# Side-chain replacements in a minibinder against a DUF433 protein

The target is a bacterial DUF433 domain-containing protein, and the sequence used here may be one domain of it. Its binding site is made largely of loops, with nonpolar side chains lying among charged ones.

Target sequence: MEQTRTNQADADSNVATKYAYITRQSGVRGGNPIVVGTRIGVHDVIGLLQNGETVDTIVIQSFPGLTRAQVYECLAYYEDNRGEIDLLVARQMSSGETS

The binder is a helical miniprotein of 69 residues.

Starting sequence: PLSPVQRFRLILLLEPDPEEAFRSGRDLYREVRAAGDAAAARKMERVFRDIMGEDLAERMVREVEAEEQ

All effects on binding are estimated from computed structures, and none has been tested by experiment.

In the starting model, the binder's first helix places L10, L13 and L14 against a patch formed by target R39, I40 and F63. Its third helix brings D50, I51 and M52 to target R29 and R39. Each design is made from, and compared with, the template: the best design so far, initially the starting sequence.

## I51->V

With I51->V in helix 3, the design is predicted to bind more weakly. Binder I51 rests against target R29 and R39 and shares a backbone hydrogen bond with R29. Valine, one carbon smaller, keeps only the R39 contact, which suggests that it is too short to hold R29 as well. The template keeps I51.

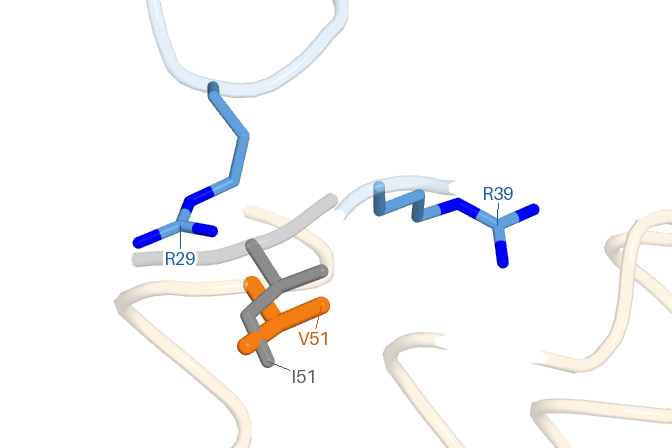
Binder I51->V beside target R29 and R39, with the old side chain in gray, the new one in orange and target residues in blue. Throughout, dashed lines are the polar contacts of just the one model drawn; the text follows the consensus of the predictions, so the two can differ.

## A21->E

The replacement A21->E in helix 2 gives a design predicted to bind much more weakly. Alanine only grazes target R39. Although glutamate could in principle pair with that arginine, the variant has no reliable modeled placement. A larger, more polar group may fit poorly here, and alanine stays.

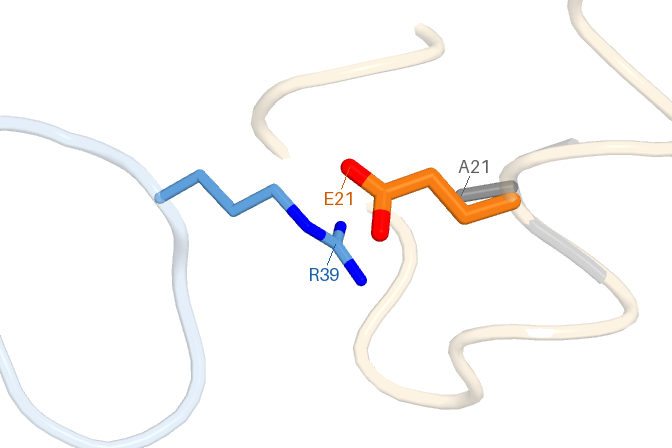
Binder A21->E near target R39, with the variant laid onto the template's pose.

## R9->A

A design carrying R9->A in helix 1 is predicted to bind more weakly. Binder R9 forms a salt bridge with target D44 but also lies near the positive charge of target R29. Alanine makes no lasting contact. The arginine apparently contributes more than the repulsion costs, and it is retained.

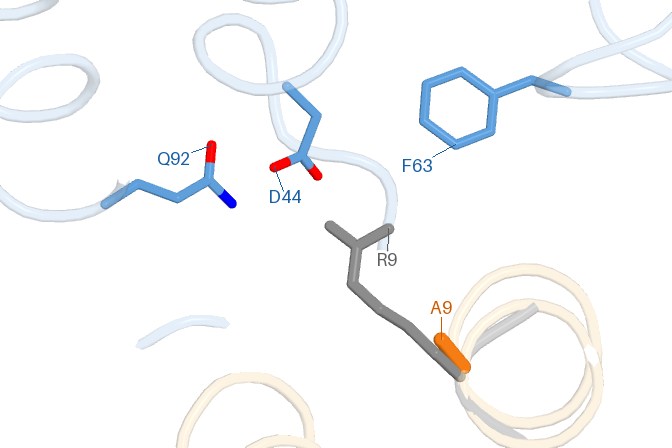
Binder R9->A with target D44, F63 and Q92.

## A21->S

After A21->S, the binder is predicted to bind much more weakly. Serine adds just a hydroxyl to a side chain at the fringe of target R39, yet the binding arrangement becomes uncertain. That light contact does not explain so large an effect; alanine may matter for the stability or packing of helix 2. The template is unchanged.

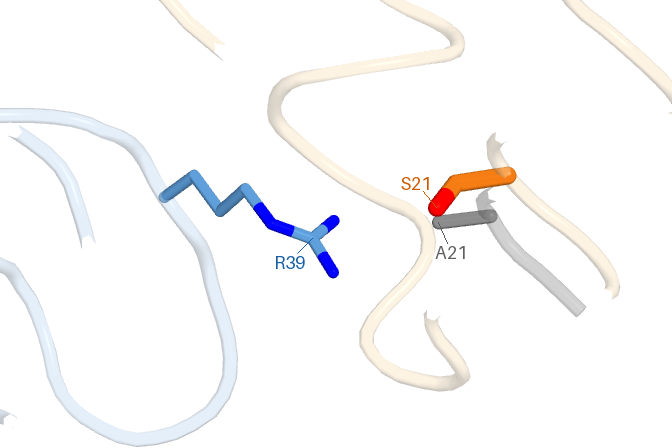
Binder A21->S near target R39.

## L10->Y and L13->V

Combining L10->Y and L13->V in helix 1 yields a design predicted to bind much more weakly. Both leucines touch target F63, and binder L13 also lies against target R39 and I40, its backbone hydrogen bonded to that of R39. The variant cannot be placed with confidence. Neither replacement can be blamed alone, and both are dropped.

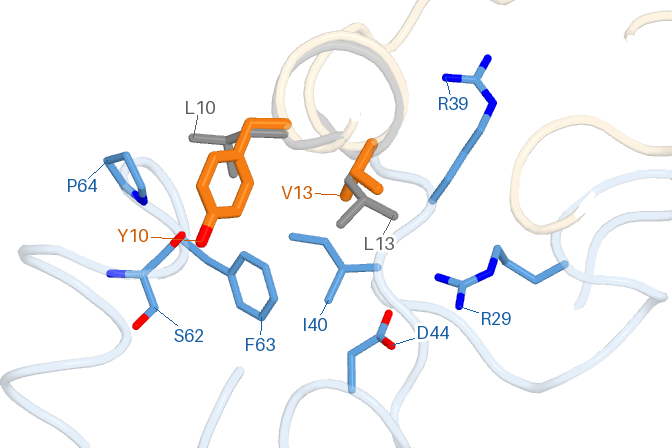
Binder L10->Y and L13->V laid onto the template's pose, near target residues including R39, I40, F63 and P64.

## L13->Q

The L13->Q design is predicted to bind much more weakly. Leucine supplies a nonpolar surface to target I40, F63 and R39, whereas glutamine leaves no dependable model of the complex. Its flexible, amide-tipped chain probably covers this patch poorly, and it is not kept.

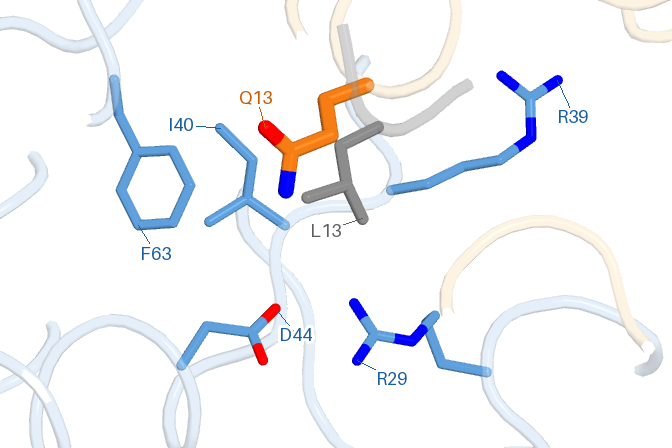
Binder L13->Q among target R29, R39, I40, D44 and F63.

## P16->E

With P16->E in the loop after helix 1, the binder is predicted to bind much more weakly. Proline only brushes target G37 and R39, and the variant has no well-defined position on the target, so contacts offer little explanation. Proline restricts backbone rotation and may hold the loop in a useful shape. It remains in the template.

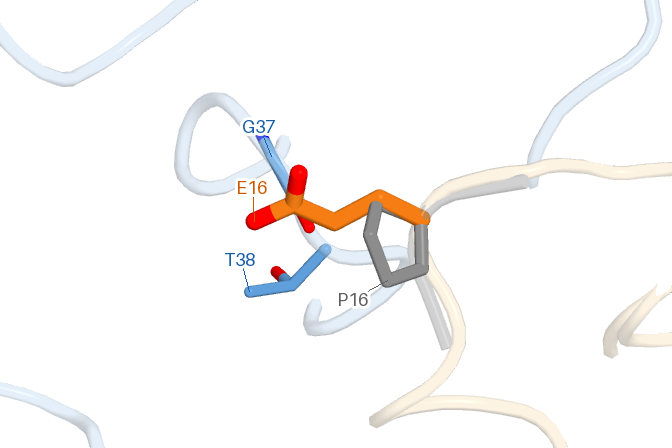
Binder P16->E laid onto the template's pose, near target G37 and T38.

## L13->V and M52->Y

The design with L13->V in helix 1 and M52->Y in helix 3 is predicted to bind much more weakly. Both original residues press against target R39, and no trustworthy arrangement emerges without them. Valine at binder position 13 is common to this pair and the earlier one, which makes it a suspect, but its effect is not isolated. Neither replacement is carried forward.

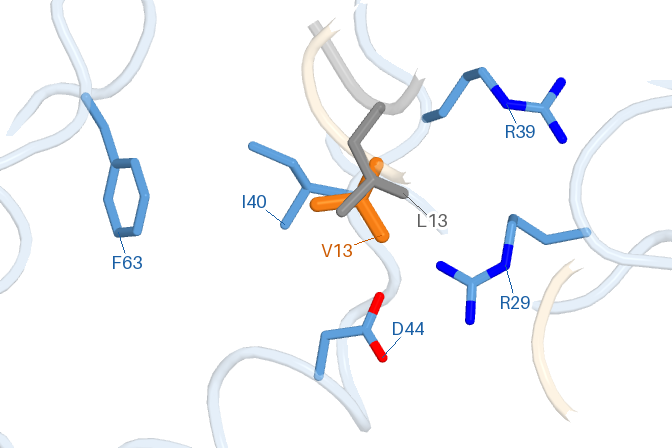
Binder L13->V among target R29, R39, I40, D44 and F63.

## A21->D

Introducing A21->D gives a design predicted to bind much more weakly. Where alanine scarcely reaches target R39, aspartate lies against it and forms a salt bridge. Meanwhile, binder I51 loses its backbone hydrogen bond with target R29. A new salt bridge thus need not improve the whole interface. Glutamate, serine and aspartate together suggest that this position prefers a small, nonpolar, helix-favoring residue, and alanine stays.

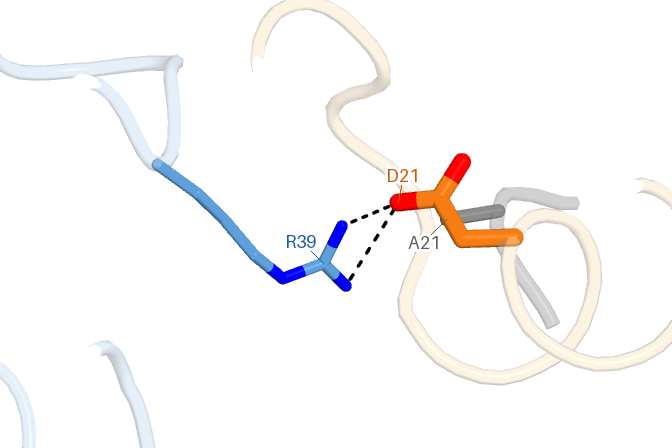
Binder A21->D near target R39.

## L13->E

With L13->E, the design is predicted to bind much more weakly. Leucine's packing against target R39, I40 and F63 gives way to an uncertain placement. Glutamate would bring a negative charge into a partly nonpolar site near target D44, plausibly paying for both lost hydration and repulsion. The replacement is discarded.

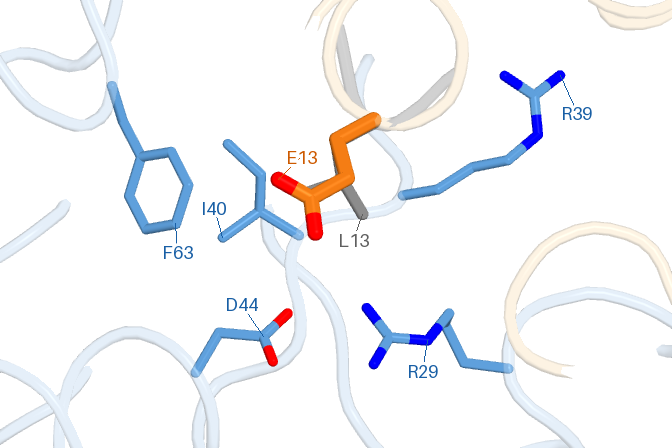
Binder L13->E laid onto the template's pose, among target R29, R39, I40, D44 and F63.

## L13->Y

The L13->Y design is predicted to bind more tightly. Tyrosine preserves leucine's backbone hydrogen bond with target R39 and its packing against R39, I40 and F63. It also reaches target D44, touching it and forming a hydrogen bond. The ring appears to supply the nonpolar surface that glutamine and glutamate lack, while presenting a hydroxyl to the acid.

The surroundings shift too. Binder L10 gains contact with target P64, and binder L14 moves from target I40 to T38. Binder I51 loses its backbone hydrogen bond with target R29, and binder D50 approaches the like charge of target D44, but the gains seem to outweigh these costs. This design becomes the template.

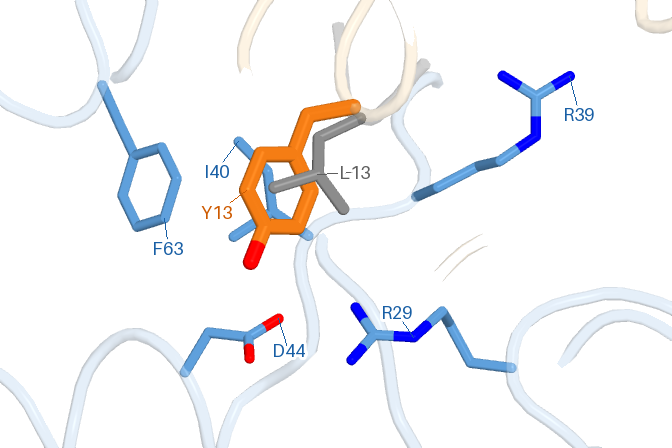
Binder L13->Y among target R29, R39, I40, D44 and F63.

## L12->M

After L12->M in helix 1, the binder is predicted to bind more weakly than the new template. Both residues make a backbone hydrogen bond to target R39. The losses lie elsewhere: binder L10 leaves target F63, and binder D50 loses the hydrogen bond it makes to target Q92 in the template. Methionine may alter how the helices sit on the target. L12 is kept.

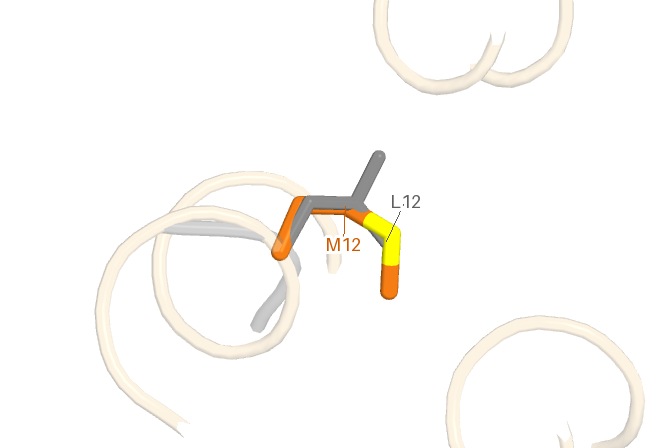
Binder L12->M, with no target residue close enough to be drawn.

## I51->L

A design carrying I51->L is predicted to bind much more weakly. Isoleucine contacts target R29 and R39, whereas the leucine variant finds no convincing placement. The two residues have the same atoms but branch differently. Taken with the valine result, this suggests that both size and shape matter here, and I51 remains.

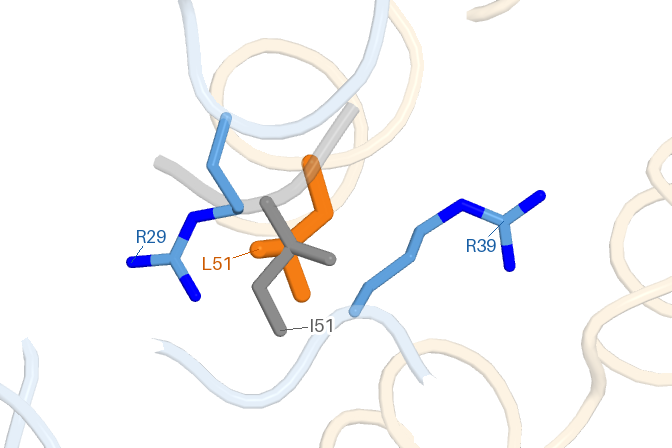
Binder I51->L beside target R29 and R39.

## L2->I and S24->L

Together, L2->I in the N-terminal loop and S24->L in helix 2 give a design predicted to bind more tightly. Neither position has a persistent target contact before or after. However, binder Q6 gains hydrogen bonds to the backbone of target Q61 and S62. Altered packing within the binder may position helix 1 better, though neither replacement can be credited separately. Both enter the template, alongside Y13.

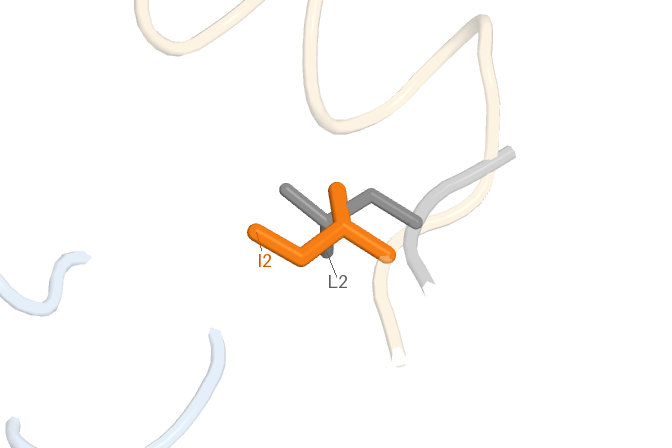
Binder L2->I, with no target residue close enough to be drawn.

## Y13->W

With Y13->W, the design is predicted to bind much more weakly. Tryptophan retains the backbone hydrogen bond with target R39, a hydrogen bond to target D44, and packing against I40, D44 and F63, but no longer packs against R39. Hydrogen bonds also disappear between binder Q6 and target Q61, binder P16 and target R39, and binder D50 and target Q92. The larger ring system probably disturbs the fit across the interface. The template keeps tyrosine.

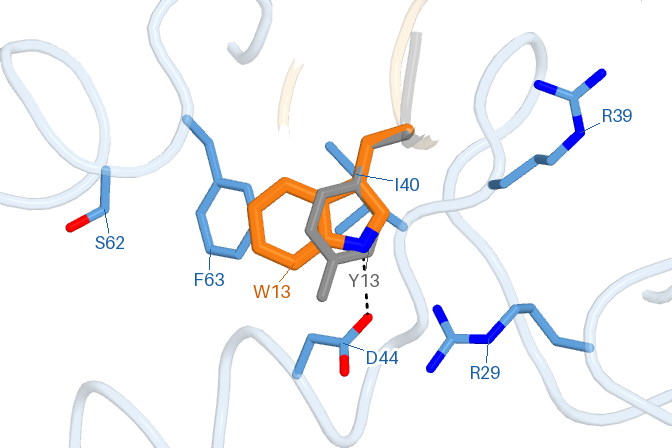
Binder Y13->W among target R29, R39, I40, D44, S62 and F63.

## L14->M

The replacement L14->M at the end of helix 1 gives a design predicted to bind more tightly. In the template, leucine rests only on target T38. Methionine keeps that contact and extends to target I40 and G65, presumably because its longer, unbranched chain can follow the surface between these loops. The replacement is retained.

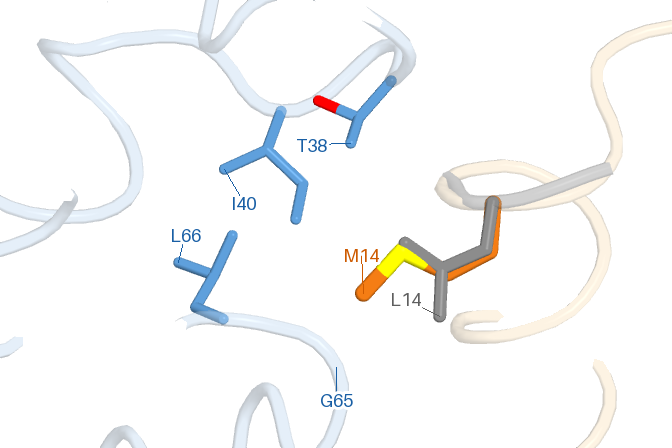
Binder L14->M beside target T38, I40, G65 and L66.

## The final design and what the target wants

The best design combines L2->I, L13->Y, L14->M and S24->L. It is predicted to bind much more tightly than the starting design, and its interface is modeled with confidence.

Final sequence: PISPVQRFRLILYMEPDPEEAFRLGRDLYREVRAAGDAAAARKMERVFRDIMGEDLAERMVREVEAEEQ

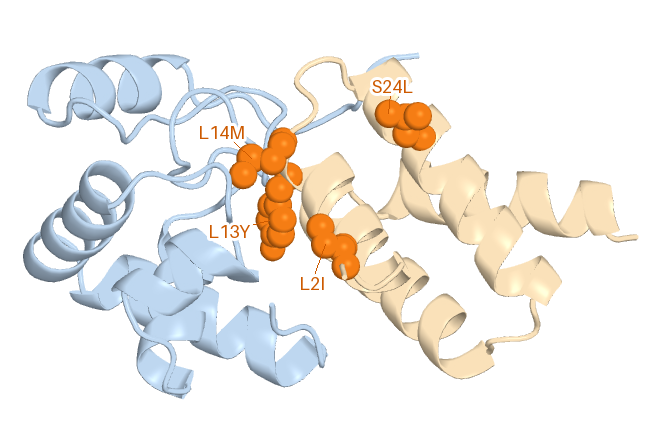
The final complex, with the target in pale blue, the binder in pale orange and side chains that differ from the start as orange spheres.

The predictions favor a binder that surrounds target R39 and covers the neighboring nonpolar patch. Binder L12, Y13, E15 and P16 engage R39 through backbone hydrogen bonds, while Y13, I51 and M52 pack against it. Tyrosine is the best residue tried at binder position 13, reaching across to target I40, D44 and F63. Its hydrogen bond to D44 is absent from the final model, so its fit may matter more than that bond.

On either side, the models favor nonpolar side chains: leucine at binder position 10 against target F63 and P64, and flexible methionine at position 14 against target T38, I40 and G65. Polar residues complete the interface, with binder Q6 bonding to the backbone of target Q61 and S62, and binder D50 engaging target R29 and Q92. The binder pair I2 and L24 appears to help indirectly.

The predictions disfavor glutamine, glutamate or bulky tryptophan at binder position 13, valine or leucine at 51, methionine at 12, and polar or acidic residues at 21. They also favor keeping P16 over glutamate, and R9 over alanine, although R9 is not among the final contacts. Overall, they favor closely fitted, largely nonpolar side chains on a preserved backbone over acids added near the target's arginines.